The target is a bacterial META domain protein.

Target sequence: MRWMATLLMVCALATGCESDKDNGGGGKLVGTKWRLQAWSASSLDPTRFNITAEFGDAQISGTAAVNLYGGPYTASDGNFSVGDLYITQMAGSEAAMRAEAIYMDLLGQARHYEVTGTTLTLRNASHQTTLVFRSTGQKIPEF

Starting nanobody (VHH) binder, numbered sequentially along its chain: QVQLQESGGGLVQPGGSLRLSCAASGTILSGRYMGWYRQAPGKERELVASINSGGGRIYAESVEGRFTISRDNVKNTLYLQMNSLKPEDTAMYYCRDIITDSWGQGTQVTVSS

Predicted starting complex, target first:
């Protein structure tokens, strides 16, 4: 809306003001790294667990609370999916193993993505937000 | 209430194949996050493979390329096709509805020469 009503004071807040233009597409995932901050599950706080997602050219990988996981993904124009995933077989606490199962189910249901600033949002086929991540790394420079 | 019944276990030589079945009653498996777990003597129960409501599959690295999970919605049955079996695959195998934490009673798989 008002962009620049008071340019200098807005400069002090500029990082929070610009928002909004082109939230229709997905943004770029390749080379990005994320940590889970919120999910649609109701009983566990996901920030208590080490749940991460890193995106290569065609591969997602990360830690699913207890185990490492990886596999193929596609992302284009706001559409997202993962293919068959592979996971290690370490044991963890009951709470961490439950968090891992919840995460892997919600990740497998994801059909849409959006990158806005330092936030990655995944949504299911009904466009309901199921996973929200915060950036932990630098994007690879484009040439 | 969900009841899960595994079958298809047995004794097989290394390199052999088995197909496990999990018949469900009291629920419909379509649209559920279902999995196969195994427990070897003296070890903790571990995920082998799972399939979510959209058909996405997750495999333990130890079974990559050898096992295939599938679901037949008409027969209301979950399957685990196990190929190229190794002695370390010896375990009790359990079917699980992962979200409700409902387990079957298990079927024994023994891989021995």
């Amino acid at each position: 809306m008002r962009w620049m009503a008071t340019l200098l004071m807005v400069c002090a807040l500029a990082t929070g003001c610009e928002s909004d233009k082109d939230n229709g597409g997905g943004g770029k995932l390749v080379g990005t790294k994320w940590r889970l901050q919120a999910w649609s599950a109701s009983s566990l706080d996901p920030t208590r667990f080490n749940i991460t997602a890193e995106f290569g050219d065609a591969q997602i990988s990360g830690t699913a609370a207890v185990n490492l996981y990886g596999g193929p993904y596609t992302a284009s124009d706001g559409n997202f999916s993962v293919g068959d995933l592979y996971i290690t077989q370490m044991a963890g606490s009951e709470a961490a193993m439950r968090a891992e199962a919840i995460y892997m189910d919600l990740l497998g249901q994801a059909r849409h993505y959006e990158v806005t600033g330092t936030t990655l949002t995944l949504r299911n086929a009904s466009h309901q937000t199921t996973l929200v991540f915060r950036s932990t790394g630098q994007k690879i420079p484009e040439f | 209430q969900v009841q899960l019944q595994e079958s298809g276990g047995g004794l097989v030589q290394p390199g052999g194949s088995l197909r496990l079945s999990c018949a469900a009653s009291g629920t419909i498996l379509s649209g559920r996050y279902m999995g196969w777990y195994r427990q070897a003597p003296g070890k903790e129960r571990e995920l082998v493979a799972s399939i979510n409501s959209g058909g996405g599959r997750i495999y333990a690295e130890s079974v990559e390329g050898r096992f295939t999970i599938s679901r037949d919605n008409v027969k209301n049955t979950l399957y685990l096709q196990m190929n190229s079996l190794k002695p370390e695959d010896t375990a009790m195998y359990y079917c699980r509805d992962i979200i409700t934490d409902s387990w079957g009673q298990g079927t024994q798989v023994t891989v021995s020469s």

All structures and effects on binding described here are computed estimates that have not been tested by experiment.

## Variant 1

Problem: What happens when the binder takes N52T in CDR2, with I98F and I99L in CDR3?

Solution: The three mutations are predicted to be tolerated, without a gain, so the starting sequence remains the working design. Binder position 52 shifts its packing from target G108 to D105. Binder F98 rests against target A101, which isoleucine only grazed, while position 99 loses its faint contact with target D105. Binder E61 also gains packing against target Y86.

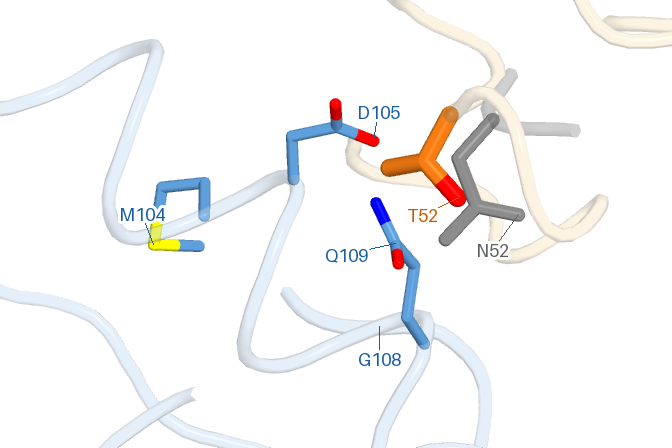
Binder mutation N52T, old side chain in gray and new in orange, with target M104, D105, G108 and Q109 in blue. Only one of the repeated predictions is pictured each time, with dashes for its possible hydrogen bonds; the discussion ignores those that don't recur across predictions.

## Variant 2

Problem: How does the binder fare with N52S, G54Q and Y59M, all in CDR2?

Solution: This trio falls far behind in the prediction. In the working design, N52 lies against target G108, G54 brushes target R111, and Y59 pairs its backbone with target strand residues L85 and I87 while packing against Y86. The variant cannot be placed reliably on the target, so no single mutation can be blamed.

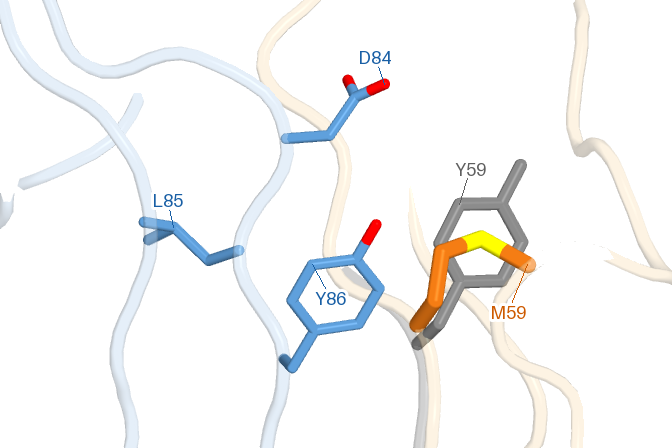
Binder Y59M with target D84, L85 and Y86.

## Variant 3

Problem: What does I28T do in the binder's CDR1?

Solution: I28T leaves predicted binding about the same and is not kept. Neither the hydrophobic isoleucine nor the more polar threonine makes lasting contact with the target.

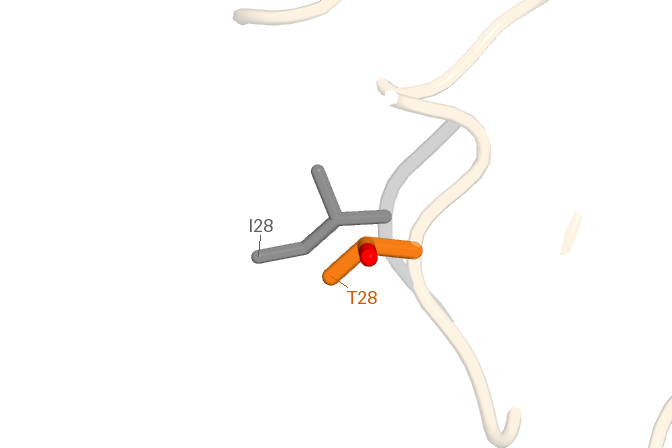
Binder I28T, with no target residue near enough to draw.

## Variant 4

Problem: What is the effect of G54Q alone in the binder's CDR2?

Solution: G54Q is predicted to be severely damaging. The glycine only skims target R111, yet with glutamine no dependable binding arrangement emerges. The loop may lack room for a side chain, or need a backbone shape that glycine adopts most easily.

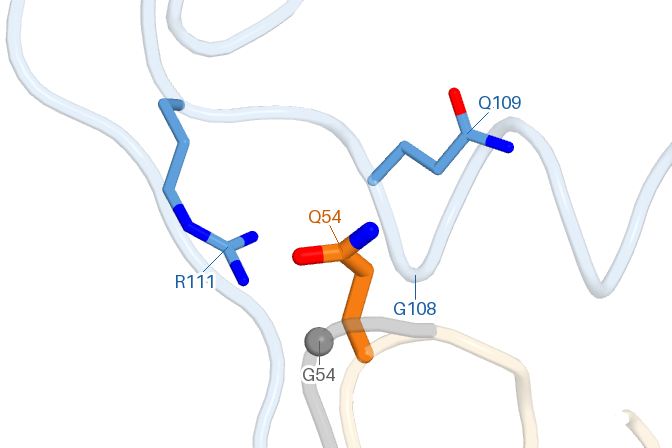
Binder G54Q beside target G108, Q109 and R111.

## Variant 5

Problem: What follows from combining binder mutations R57K and Y59L in CDR2 with I99T in CDR3?

Solution: The combination is computed to be highly unfavorable. Before mutation, binder R57 forms a salt bridge with target D84 and joins binder Y59 in pairing with the target strand. Lysine preserves the charge, but the new complex is too uncertain to reveal which mutation matters.

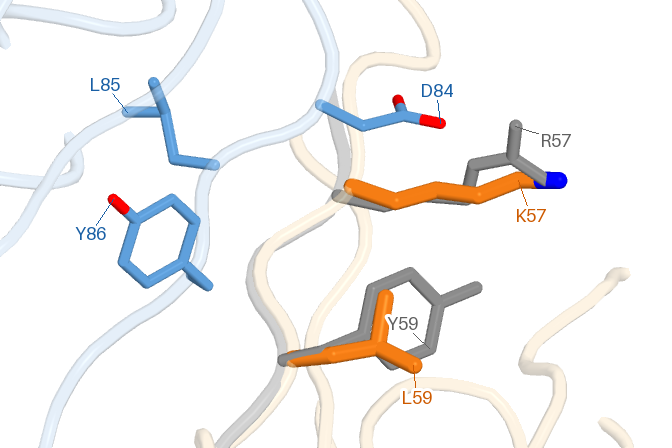
Binder Y59L and R57K with target D84, L85 and Y86.

## Variant 6

Problem: How does I99L perform by itself in the binder's CDR3?

Solution: I99L is predicted to be advantageous and enters the working design. Isoleucine scarcely reaches target D105, whereas leucine packs against target A101 and makes a backbone hydrogen bond to target R98. Its different branching may fit this helix better. Neighbors seem to matter, since the same leucine makes no stable contact in variant 1.

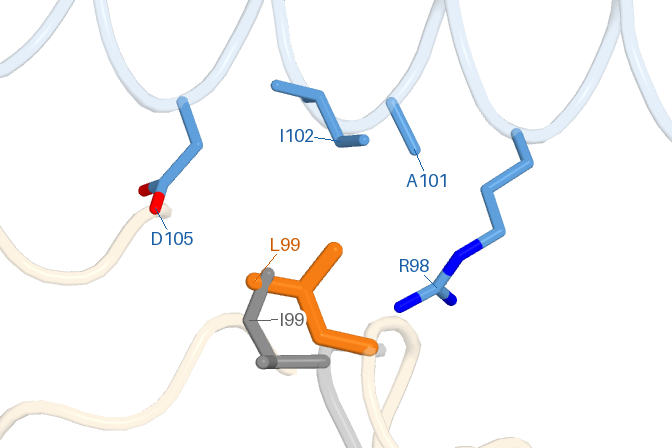
Binder I99L with target R98, A101, I102 and D105.

## Variant 7

Problem: What happens when Y59D puts an acidic side chain in the binder's CDR2?

Solution: Predicted binding is much weaker with Y59D. In the current working design, the tyrosine touches target D84 while its backbone bonds to target L85 and I87. The variant has no trustworthy placement, but repulsion between the two aspartates is a plausible cause.

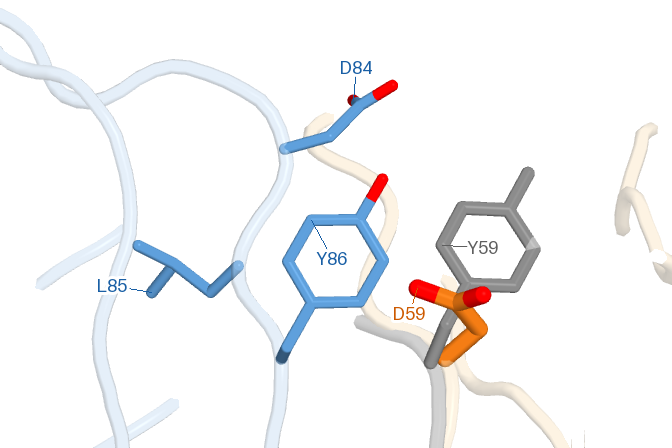
Binder Y59D, overlaid on the working design's pose, with target D84, L85 and Y86.

## Variant 8

Problem: How does the binder respond to the longer acidic side chain of Y59E?

Solution: Y59E also comes out far behind in the prediction. Again the binder's position is unresolved. The extra methylene apparently does little to relieve a negative charge near target D84, although losing the ring could also contribute.

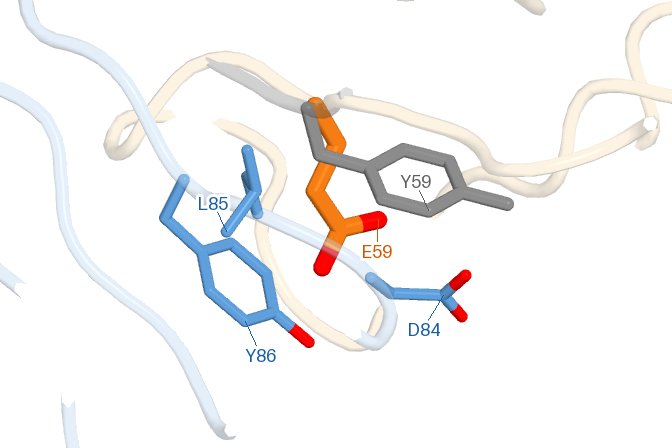
Binder Y59E, overlaid on the working design's pose, with target D84, L85 and Y86.

## Variant 9

Problem: What results from Y33H, I58Q and L99R, one in each binder CDR?

Solution: Together they are predicted to be very damaging. The original residues all supply packing: Y33 against target A101 and D105, I58 against target I87 and M104, and L99 against target A101. More polar replacements may suit this largely nonpolar surface poorly, but there is no reliable structure and their effects cannot be separated.

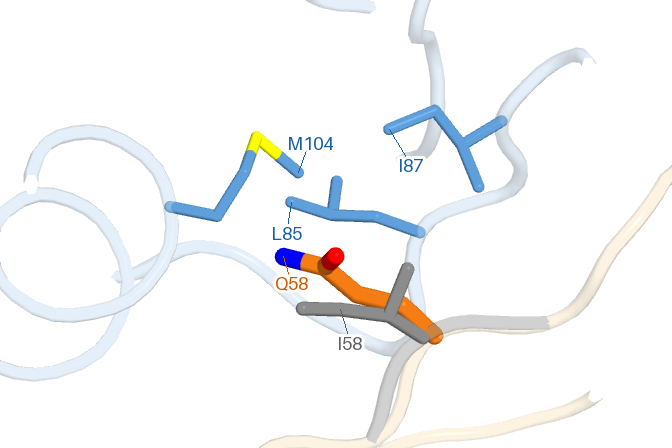
Binder I58Q, overlaid on the working design's pose, with target L85, I87 and M104.

## Variant 10

Problem: How does the binder do with N52T and G56K in CDR2, plus T100L in CDR3?

Solution: This set is computed to be favorable, and all three mutations join the working design. Where glycine made no lasting contact, binder K56 hydrogen-bonds to target S81 and the V82 backbone and packs against target V82 and G108, despite the nearby positive charge of target R111. Binder G54 gains a backbone hydrogen bond to that arginine.

Binder position 52 keeps its contact with target D105 but loses G108, and position 100 stays out of the interface. The new bonds may explain the gain, though no mutation is isolated.

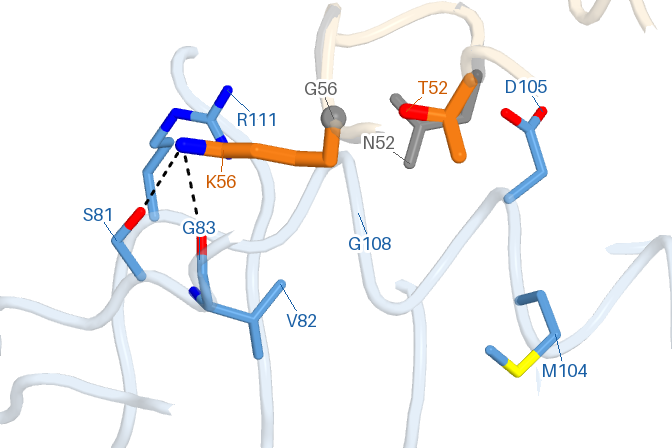
Binder G56K and N52T with target S81, V82, G83, M104, D105, G108 and R111.

## Variant 11

Problem: What does shortening the binder's CDR2 lysine through K56S do?

Solution: K56S is predicted to be tolerated but brings no advantage, so lysine stays. Serine replaces the lysine's contacts with a hydrogen bond to the backbone of target G108. Removing a positive charge near target R111 may offset the lost packing.

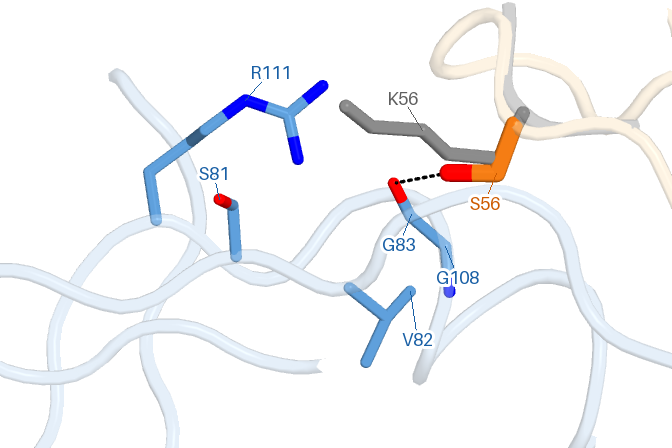
Binder K56S with target S81, V82, G83, G108 and R111.

## Variant 12

Problem: What is the effect of G31N in the binder's CDR1?

Solution: G31N comes out ahead in the prediction and is carried forward. Neither residue touches the target consistently, so direct contacts do not explain the result. Binder L99 gains packing against target I102, which suggests an indirect adjustment of the loops.

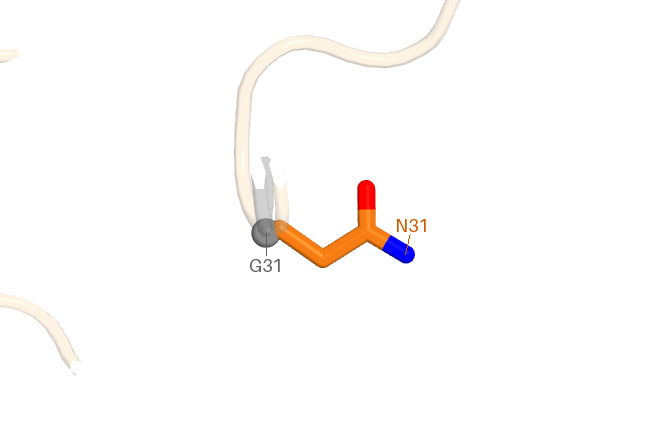
Binder G31N, with no target residue within drawing range.

## Variant 13

Problem: How do T52S, G54L and Y59F act together in the binder's CDR2?

Solution: With these mutations, predicted binding is far weaker. The working design has T52 against target D105, G54 bonded to target R111 and Y59 along the target strand, but the variant settles into no convincing complex. Given variant 4, losing the glycine is a reasonable but unproven suspect.

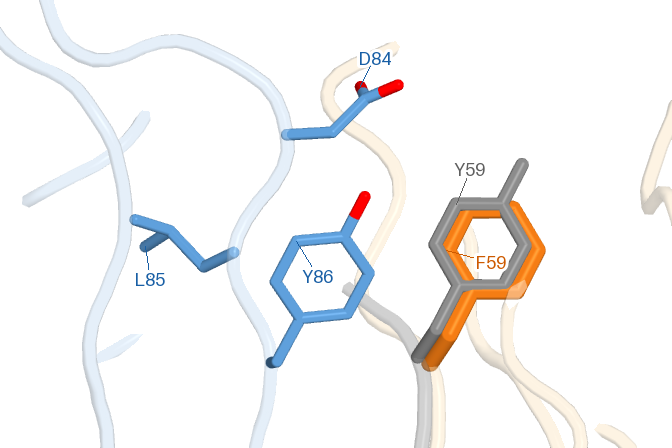
Binder Y59F beside target D84, L85 and Y86.

## Variant 14

Problem: What if the binder's CDR2 instead takes S53N, G54D and Y59L?

Solution: These mutations are computed to be strongly unfavorable. Binder N53 keeps a backbone bond to target D105 but lacks serine's side-chain hydrogen bonds to target D105 and Q109. Binder D54 trades the backbone bond to target R111 for a salt bridge, and L59 retains strand pairing without touching target Y86.

Elsewhere, binder I58 loses target L85, and binder L99 loses target A101 and I102. A new charge pair seemingly cannot repay such widespread losses.

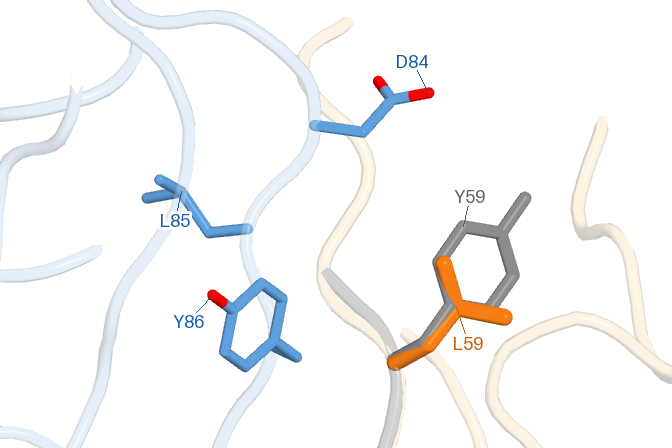
Binder Y59L with target D84, L85 and Y86.

## Variant 15

Problem: What happens when Y59A trims this binder side chain to a methyl group?

Solution: Y59A is roughly neutral in the prediction, and the working design keeps tyrosine. Packing against target Y86 disappears, but the backbone bonds to target L85 and I87 persist. In this design, the ring appears dispensable.

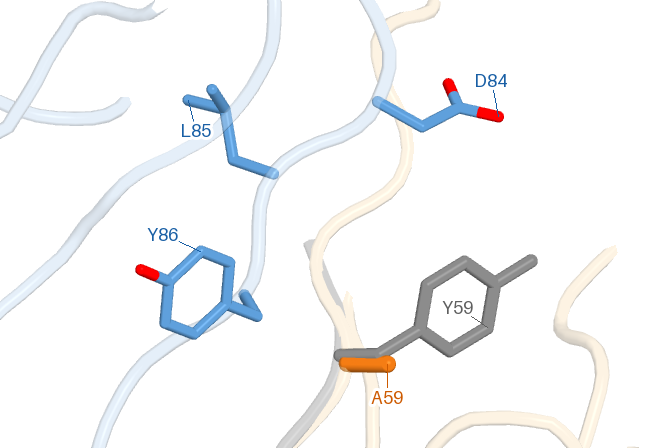
Binder Y59A with target D84, L85 and Y86.

## Variant 16

Problem: How does Y59V, a branched replacement at the same binder position, compare?

Solution: Y59V leaves predicted binding essentially level and is not adopted. Valine, which generally suits strands, preserves both the backbone pairing and the contact with target Y86.

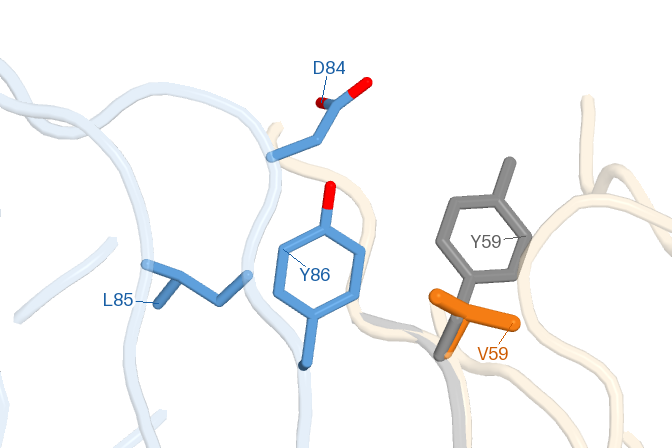
Binder Y59V beside target D84, L85 and Y86.

## Variant 17

Problem: What comes of binder mutations S53K and Y59N in CDR2, with L99Y in CDR3?

Solution: The three are predicted to be heavily damaging. Binder K53 forms a salt bridge with target D105 but gives up serine's hydrogen bond to target Q109. Binder N59 keeps strand pairing and loses target Y86. Binder Y99 exchanges packing against target A101 for packing and a hydrogen bond at D105. With contacts both gained and lost, the size of the drop is not readily explained.

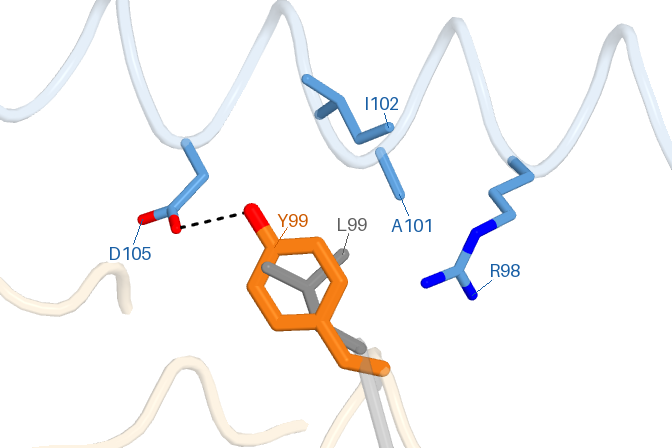
Binder L99Y with target R98, A101, I102 and D105.

## What the predictions favor

The best design overall carries G31N, N52T, G56K, I99L and T100L. Its predicted binding is much stronger than that of the starting nanobody, and its interface is modeled with confidence.

Final sequence: QVQLQESGGGLVQPGGSLRLSCAASGTILSNRYMGWYRQAPGKERELVASITSGGKRIYAESVEGRFTISRDNVKNTLYLQMNSLKPEDTAMYYCRDILLDSWGQGTQVTVSS

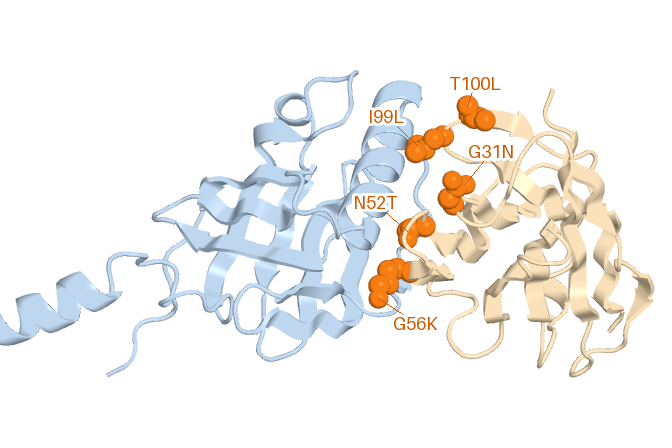
The whole final complex, with the target pale blue, the binder pale orange and side chains that differ from the start as orange spheres.

The predictions favor a binder that engages both a strand and a helix of this target. Binder R57, Y59 and E61 pair their backbones with target L85 and I87, while hydrophobic I58 packs among target L85, I87 and M104. Binder framework residues add contacts with target Y86 and Q89. Position 59 accepts tyrosine, alanine or valine in the final design, whereas acidic residues, tried in an earlier design, are strongly disfavored.

Along the helix, the modeled interface uses binder Y33 against target A101 and D105, small polar S53 bonded to target D105 and Q109, and leucine at 99 against target A101 and I102. Lysine and serine serve about equally at binder position 56, and asparagine is favored at 31, probably indirectly.

The predictions also favor keeping glycine at binder position 54, since every variant that replaces it falls far behind. They argue against making the packing residues at 33, 58 and 99 more polar all at once, and against accepting a new salt bridge at the cost of existing hydrogen bonds and packing.